The target is a putative pre-16S rRNA nuclease from Planctomycetales, or possibly one domain of it: MPDDFPTEGVLLGIDFGTKRVGVAVSDMYQRYSSPLRNYDRQSKQADEHFFRTQALEFRPVGIVVGLPVHMSGEESQKSREARAYAQWLSRLLQLPVAFQDERFTSAFAEAILLQTDFSRKQRKARVDKLAAQILLQCFLDARRQAVERSENLPHADREPDSLTDGDLTTHPAVEPIEDTTSPTQADPSQG

The starting binder is a nanobody: QVQLVESGGGLVQAGGSLRLSCAASGRTFSIYAMGWFRQAPGKERESVAAIRWSGGTTHYADSVKGRFTISRDNSKNTVYLQMNSLKPEDTAVYYCAALAIDLSTGGELQLYWGQGTQVTVSS

Computed backbone of the complex, before any changes:
Amino acid sequence: MPDDFPTEGVLLGIDFGTKRVGVAVSDMYQRYSSPLRNYDRQSKQADEHFFRTQALEFRPVGIVVGLPVHMSGEESQKSREARAYAQWLSRLLQLPVAFQDERFTSAFAEAILLQTDFSRKQRKARVDKLAAQILLQCFLDARRQAVERSENLPHADREPDSLTDGDLTTHPAVEPIEDTTSPTQADPSQG
Amino acid sequence: QVQLVESGGGLVQAGGSLRLSCAASGRTFSIYAMGWFRQAPGKERESVAAIRWSGGTTHYADSVKGRFTISRDNSKNTVYLQMNSLKPEDTAVYYCAALAIDLSTGGELQLYWGQGTQVTVSS
């Protein structure tokens, strides 16, 4: 599936919460993510200042926001709030937004932190930005896997289902809805 | 900078076994935990197994308990995943991860990820 979302440049990863926001960043080549900040939400003006400052420092090209949907996959109240937050942030920074399903991300962050000698307080101080890092990494890796599968197919304008070396999976993009997408290659590499 | 290199992936028939290895390298860093995670196409990345670097306490996903064993060699900064009784649903890219601090940069605690190694279990 073609994707208008930037494939190069720094991305911000956002783990939305009602009181705190976890923030992560990617590298320029969108291969690795790093935790950046546990941010305690404050006034609207303070929050705007914080994010504008991050944008000036990191010059991101896009924002990835986690969606804490129900374990069934249905929208939750929190996932609707995350969507609203994402729209606000997109307008504030004038950047595109993509979403990442994060049903398991907080449990994941907690599980790995429990495999340390950190106290409960030390783990709480780290969990939000680690969750943001995890969700961003999952987004980056899913995009990279899709590109690698595309590059293993024949060079035709179409992507036939026939063999190529290393073509191990046929999972399409999750959404079957779009019948026409941009024919432009969104590949970060031309190998 | 902490780098993780996985090895041992490949194609195997159902019921077979594979052993994954992952070595962490870099200058001055402290590892707090290491683990294995996997992602099948179109699915979210999930935890498979994790091991505390000090003391060696382990944790396993329910779907792999009794079949997979995580172990470590602290002297080599290496974690292993022995995968037995493999099933087609174990097919995924397996990622090594280390929860660590890169002391040379004064960095914060973060997860360092390997590039992933493909495991394919045919029926």
């Amino acid at each position: 599936m073609p994707d208008d979302f930037p494939t190069e440049g720094v991305l911000l990863g956002i783990d939305f919460g009602t009181k705190r926001v976890g923030v992560a960043v990617s590298d320029m080549y969108q291969r690795y993510s790093s935790p950046l900040r546990n941010y305690d939400r404050q006034s609207k003006q303070a929050d705007e200042h914080f994010f504008r400052t991050q944008a000036l420092e990191f010059r991101p090209v896009g924002i990835v926001v986690g969606l804490p949907v129900h374990m069934s996959g249905e929208e939750s109240q929190k996932s609707r709030e995350a969507r609203a937050y994402a729209q606000w942030l997109s307008r504030l920074l004038q950047l595109p937004v993509a979403f990442q399903d994060e049903r398991f991300t907080s449990a994941f962050a907690e599980a790995i932190l429990l495999q340390t000698d950190f106290s409960r307080k030390q783990r709480k101080a780290r969990v939000d930005k680690l969750a943001a890092q995890i969700l961003l990494q999952c987004f980056l890796d899913a995009r990279r896997q899709a590109v690698e599968r595309s590059e293993n197919l024949p060079h035709a304008d179409r992507e036939p289902d026939s063999l190529t070396d290393g073509d191990l999976t046929t999972h399409p993009a999750v959404e079957p809805i779009e019948d026409t997408t941009s024919p432009t290659q969104a590949d970060p590499s031309q190998g | 900078q902490v780098q993780l290199v996985e090895s041992g992936g490949g194609l195997v028939q159902a019921g077979g076994s594979l052993r994954l290895s992952c070595a962490a390298s870099g200058r001055t860093f402290s590892i707090y935990a290491m683990g294995w995670f996997r992602q099948a196409p179109g699915k979210e990345r999930e935890s498979v197994a994790a091991i505390r670097w000090s003391g060696g306490t382990t944790h396993y996903a329910d779907s792999v308990k009794g079949r997979f064993t995580i172990s470590r060699d602290n002297s080599k900064n290496t974690v292993y995943l022995q995968m037995n009784s493999l099933k087609p649903e174990d097919t995924a890219v397996y990622y090594c991860a280390a929860l660590a601090i890169d002391l040379s940069t004064g960095g914060e605690l973060q997860l360092y990820w390997g590039q992933g190694t493909q495991v394919t279990v045919s029926s």

The site is largely helical. It includes the target's hydrophobic F108, I112, L130 and I134, its basic R126 and K129, and a loop from Q115 to F118. Numbering is sequential along each chain rather than by an antibody scheme. All structures and binding outcomes here are computed, and none has been tested experimentally. Each variant is built on and compared with the incumbent, the best design so far.

Q: The binder's Y32 in CDR1 rests on target T116 and F118, and its Q110 in CDR3 on target P35. With Y32L+Q110R, would it be predicted to hold more firmly?

A: No, less firmly. The variant has no reliable pose, so neither its contacts nor the responsible edit can be identified. The start remains the incumbent.

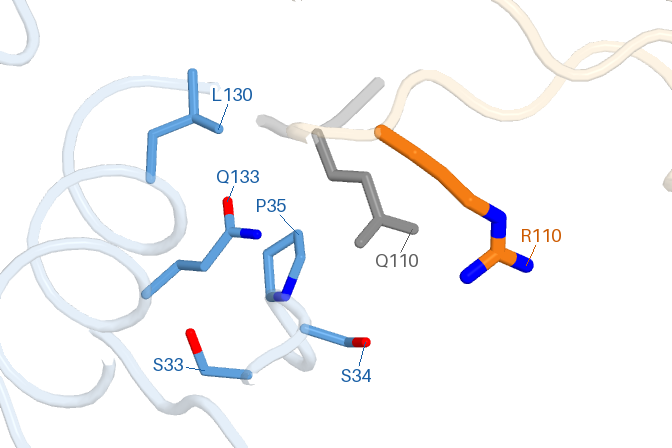
Q110R overlaid on the earlier pose near target P35 and Q133, with the old side chain gray, the new one orange and target residues blue. Each close-up shows one of several predicted models, with close polar atoms joined by dashes; some don't hold up in repeat predictions, and the text doesn't count them.

Q: Consider R52K+H59Y in CDR2. Binder R52 packs against target Q115 and T116 and forms a salt bridge with D117, while binder H59 grazes Q115. Does the pair raise, lower or preserve predicted binding?

A: It roughly preserves it, and neither edit is kept. In a shifted pose, K52 retains the salt bridge, Y59 still only grazes Q115, and binder S54 gains a hydrogen bond to D117. Either positive side chain seems to suit that aspartate.

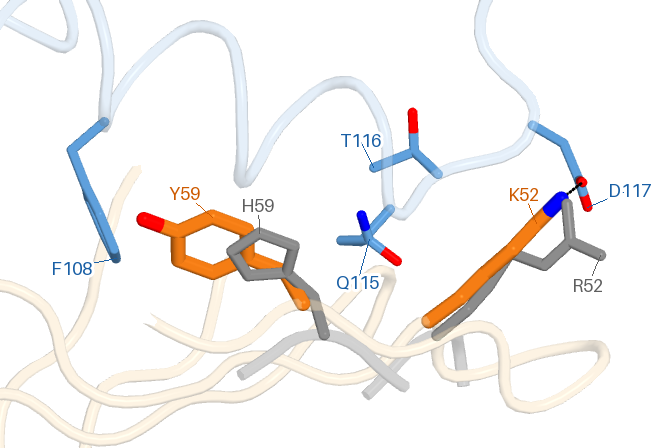
R52K+H59Y with target Q115, T116 and D117.

Q: Binder L111 in CDR3 lies against target I134, and its backbone hydrogen-bonds to Q133. Y32 sits on the target loop. Is predicted binding better after Y32L+L111I?

A: No, it is worse, and no dependable pose emerges. Isoleucine branches closer to the backbone than leucine and may fit poorly, though Y32L could also be responsible.

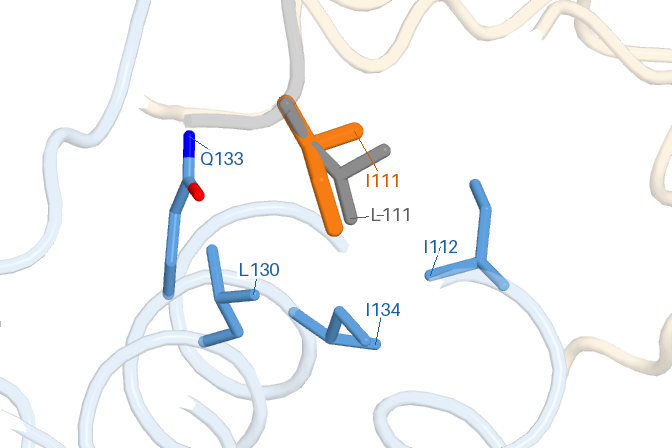
L111I with target I112, L130, Q133 and I134.

Q: Binder S54 just brushes target D117, and L99 in CDR3 nestles against target I112, L113 and L130. Would S54P+L99T be expected to tighten the hold?

A: No, it loosens it greatly, leaving the pose uncertain. Threonine probably covers that hydrophobic patch poorly, and proline may distort CDR2.

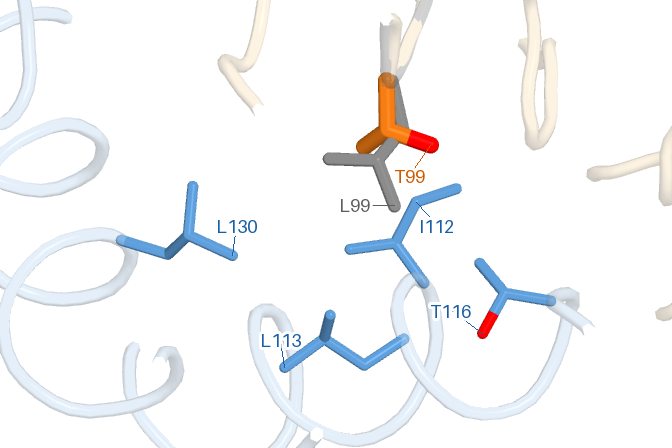
L99T overlaid on the earlier pose, with target I112, L113, T116 and L130.

Q: Consider Y32R+L111K, replacing the binder residues on target F118 and I134 with positive ones. What happens to predicted binding?

A: It falls sharply, and no convincing pose is found. Both edits bring charge to nonpolar surfaces, which plausibly costs water contacts without supplying a partner.

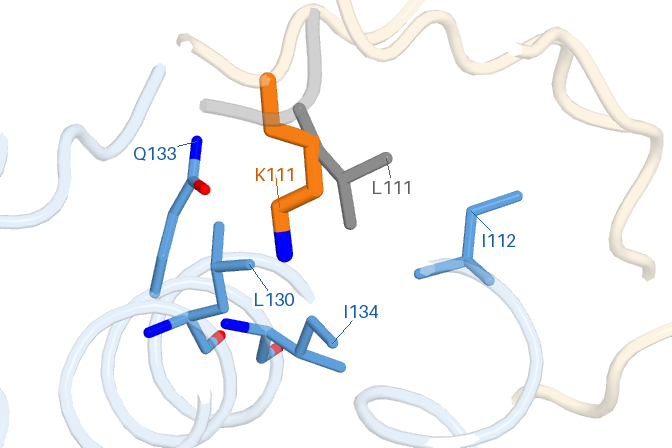
L111K overlaid on the earlier pose, with target I112, L130, Q133 and I134.

Q: Binder L109 in CDR3 leans on target F118 and R126, and R52 pairs with target D117. Is predicted binding better after R52K+L109P?

A: Better, yes, and this becomes the incumbent. Both new residues keep their predecessors' partners. The pose shifts, giving binder E108 a salt bridge to target R126 while L99 loses its packing on I112. Proline may steady CDR3, and the earlier neutral pair containing R52K hints that L109P matters more, though neither edit is isolated.

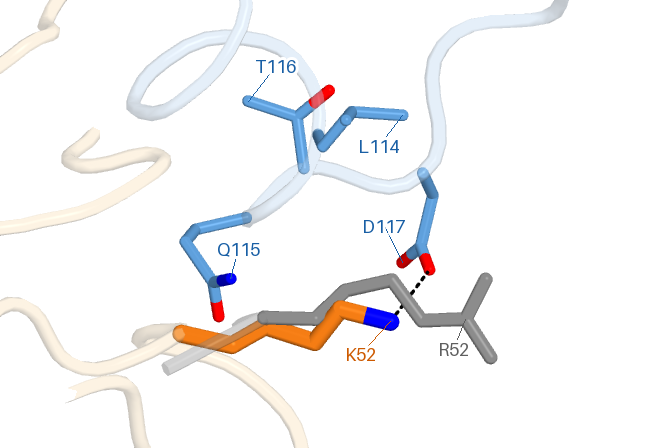
R52K with target Q115, T116 and D117.

Q: Binder K52 now pairs with target D117, and L111 still meets Q133 and I134. With K52R+L111Y, would the modelled grip be firmer?

A: No, far weaker, with no trustworthy pose. Arginine at 52 is compatible with the starting interface, so suspicion falls on tyrosine, whose ring may not fit the space leucine occupies.

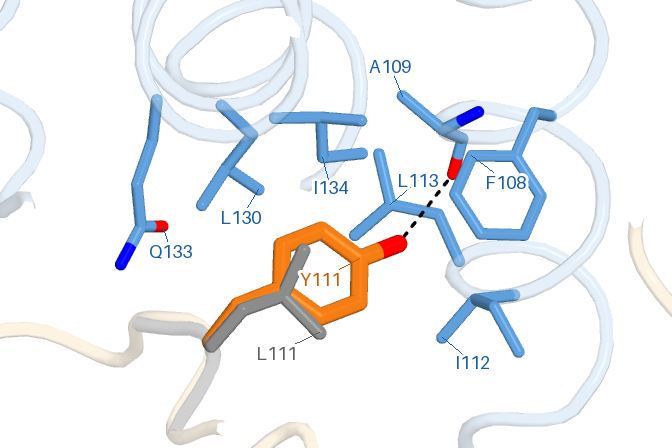
L111Y with target F108, I112, L130 and I134.

Q: Consider T28D+Y32L. Binder T28 in CDR1 has no lasting target contact, while Y32 touches target T116 and F118. Does predicted binding rise, fall or hold?

A: It rises greatly, and both edits enter the incumbent. L32 packs on F118 alone, and D28 makes no steady contact. As the pose shifts, binder A50, Q110 and W113 gain packing on target Q115, S34 and C138 respectively. Binder R45 loses its salt bridge to D141, and W113 leaves target F108.

The smaller leucine may let the binder settle differently, but D28 could contribute. The earlier losses with Y32L may therefore reflect its companion edits or the older background.

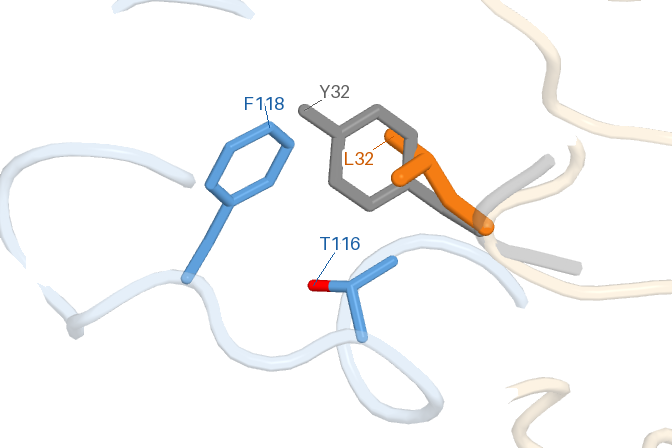
Y32L with target T116 and F118.

Q: Binder T58 in CDR2 skims target Q115, and L99 rests on target I112 and L130. Is predicted binding better after T58R+L99F?

A: No, it is much worse. R58 finds no steady partner. F99 reaches target L113, T116, F118 and L130, but the pose moves, and binder K52 loses its packing on T116, as does P109 on R126. The larger ring may displace its neighbours, so touching more residues need not help.

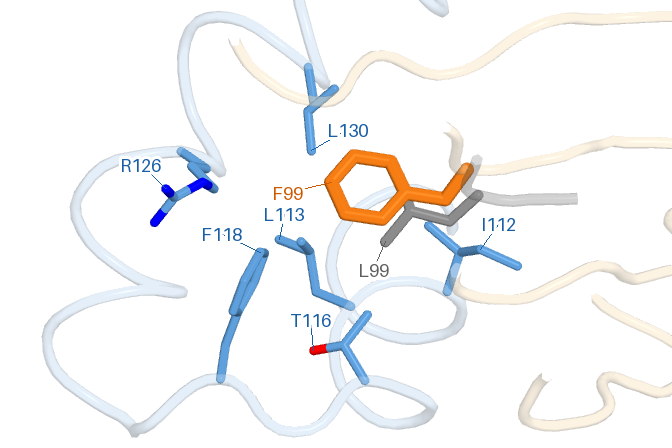
L99F with target I112, L113, T116, F118, R126 and L130.

Q: Binder L32 covers target F118, and H59 lightly touches Q115. Would L32D+H59R be predicted to hold more firmly?

A: No, much less firmly. D32 meets T116 instead of F118, and R59 packs on Q115. In the altered pose, binder W113 regains target F108 but loses a hydrogen bond to D141. Giving up the nonpolar contact with F118 is a plausible cost, though R59 may share the blame.

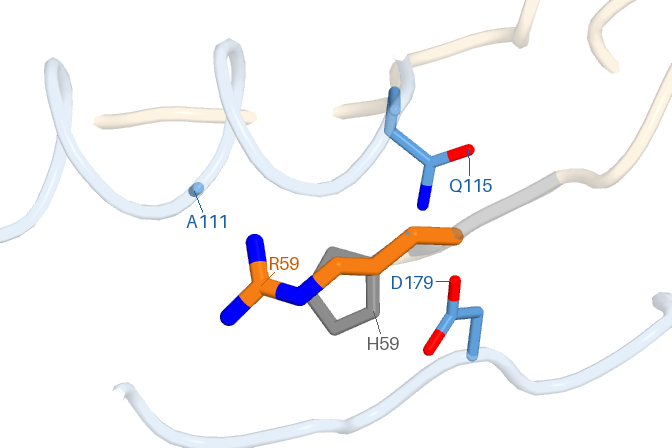
H59R with target A111, Q115 and D179, the old binder overlaid on the new pose.

Q: Consider K52H+E108D. Binder K52 forms a salt bridge with target D117, and binder E108 with target R126 and K129. Is predicted binding raised, lowered or preserved?

A: It is lowered substantially. D108 keeps both salt bridges, but H52 offers D117 only a hydrogen bond, and binder S54 loses its own bond to D117 as the pose shifts. Histidine is mostly uncharged and probably a poorer partner for aspartate, although the shorter D108 may also strain the fit.

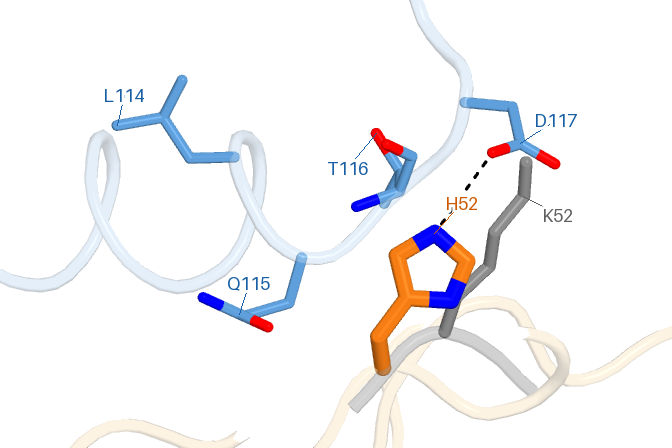
K52H with target Q115, T116 and D117.

Q: Binder A97 in CDR3 touches target F108, and L111 now packs among target F108, I112 and I134. Is predicted binding better after A97R+L111I?

A: No, it is far worse, and the pose cannot be placed reliably. Arginine may crowd the hydrophobic patch, and isoleucine again appears in a losing pair.

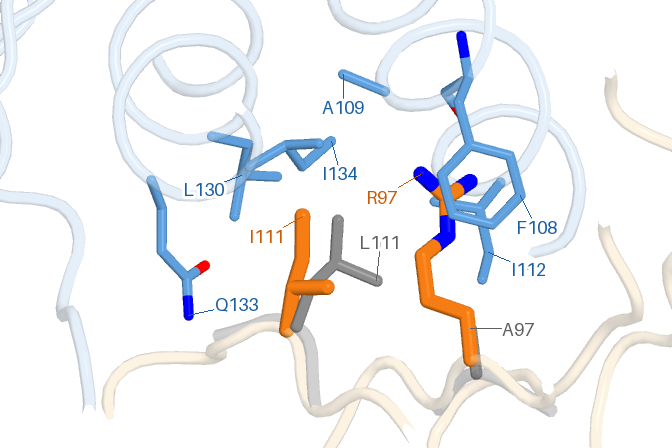
A97R+L111I overlaid on the earlier pose, with target F108, I112, L130 and I134.

Q: Binder S54 hydrogen-bonds to target D117, and L111 sits in the patch around I134. With S54G+L111R, would the expected hold be firmer?

A: No, far weaker, without a credible pose. Glycine removes the bonding hydroxyl, and arginine brings bulk and charge to a nonpolar spot. Either could account for the loss.

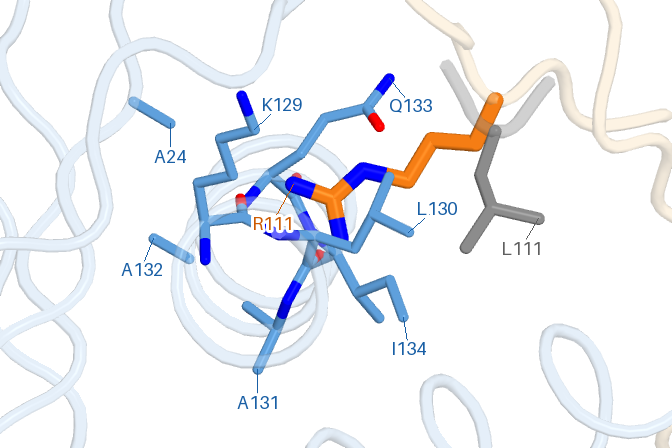
L111R overlaid on the earlier pose, with target K129, L130, Q133 and I134.

Q: Consider H59Y+I101L+Q110T. Binder H59 grazes target Q115, and I101 in CDR3 has no steady contact. Binder Q110 packs on target S34 and P35 and hydrogen-bonds to S34. Which way does predicted binding go?

A: It goes up, and all three edits join the incumbent. Y59 packs on Q115, T110 trades S34 for Q133 while keeping P35, and L101 still has no regular partner. The pose shifts, and binder T57 gains a hydrogen bond to Q115. Closer engagement of Q115 may help, but no edit can be credited alone.

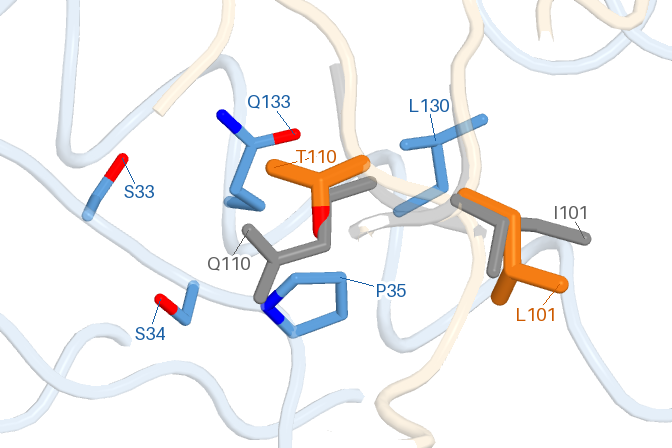
I101L+Q110T with target S34, P35 and Q133.

Q: Binder L32 lies on target F118, and L111 on target F108, I112 and I134. Is predicted binding better after L32S+L111N?

A: No, it is much worse, and no clear pose remains. Polar side chains replace two leucines, probably leaving both hydrophobic surfaces poorly covered.

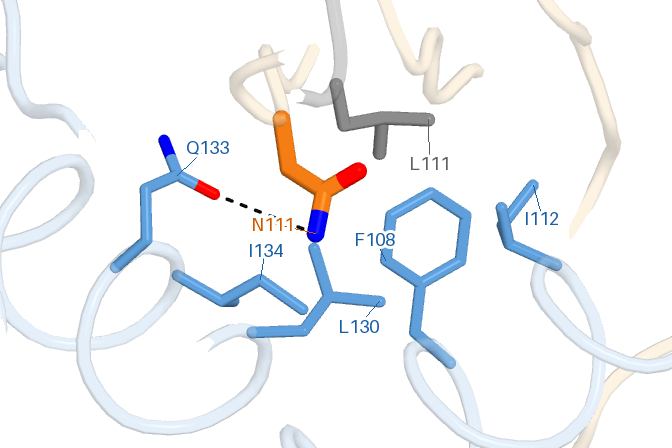
L111N with target F108, I112, L130 and I134.

Q: Binder I51 in CDR2 brushes target Q115, Y59 packs against it, and L111 fills the patch beside I134. Would I51R+Y59A+L111V be predicted to hold more firmly?

A: No, far less firmly. R51 and A59 only skim Q115. V111 keeps I134 and the backbone bond to Q133 and reaches L130, but loses target F108 and I112. With the pose shifted, binder K52 leaves T116 and S54 loses its bond to D117. Smaller side chains likely thin both contact areas, and arginine may disturb the normally inward-facing position 51.

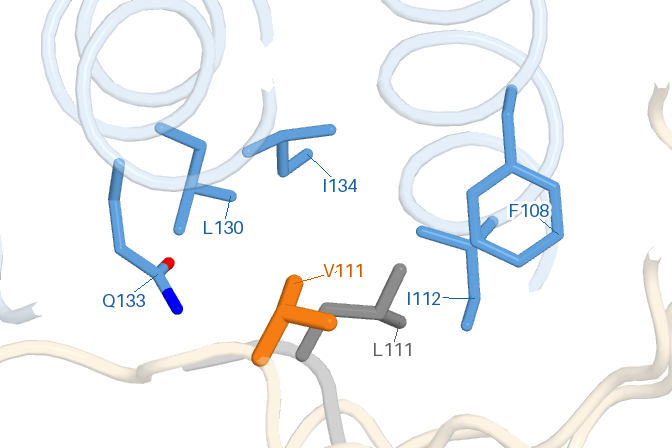
L111V with target F108, I112, L130 and I134.

The best design overall carries T28D+Y32L+R52K+H59Y+I101L+L109P+Q110T. It has a confidently modelled interface and is predicted to bind far better than the start: QVQLVESGGGLVQAGGSLRLSCAASGRDFSILAMGWFRQAPGKERESVAAIKWSGGTTYYADSVKGRFTISRDNSKNTVYLQMNSLKPEDTAVYYCAALALDLSTGGEPTLYWGQGTQVTVSS

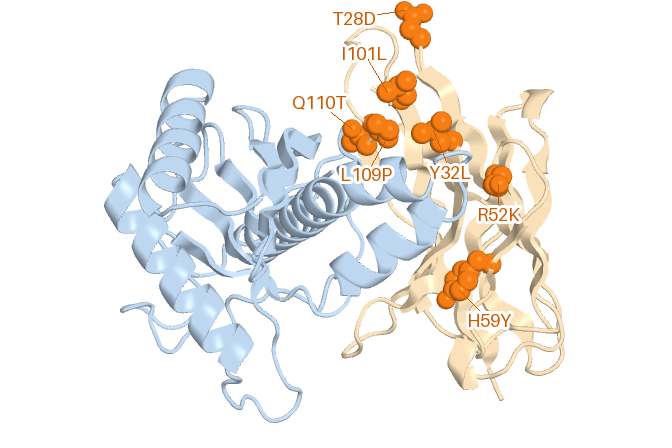
The final complex, with the target pale blue, the binder pale orange and side chains that differ from the start as orange spheres.

Q: What does this target want from a binder?

A: The predictions favor nonpolar side chains of the right shape on its hydrophobic face. Binder L111 fits against target F108, I112 and I134, and every variant replacing it fares worse, though always alongside other edits. Binder L99 covers L130, while L32 and P109 meet F118. Framework residues F37 and W113 extend the packing to target F108 and I134 respectively.

Around that face, the models favor complementary charge: lysine or arginine at binder 52 for target D117, and glutamate at binder 108 for R126 and K129. Binder S54 and T57 add hydrogen bonds to D117 and Q115, Y59 packs on Q115, and the compact T110 sits against P35 and Q133.

The predictions argue against charged or small polar residues at binder 32, any of the tried substitutes for leucine at 99 or 111, and losing the positive charge at 52 or the hydroxyl at 54. Because the edits come in groups, these preferences remain inferences.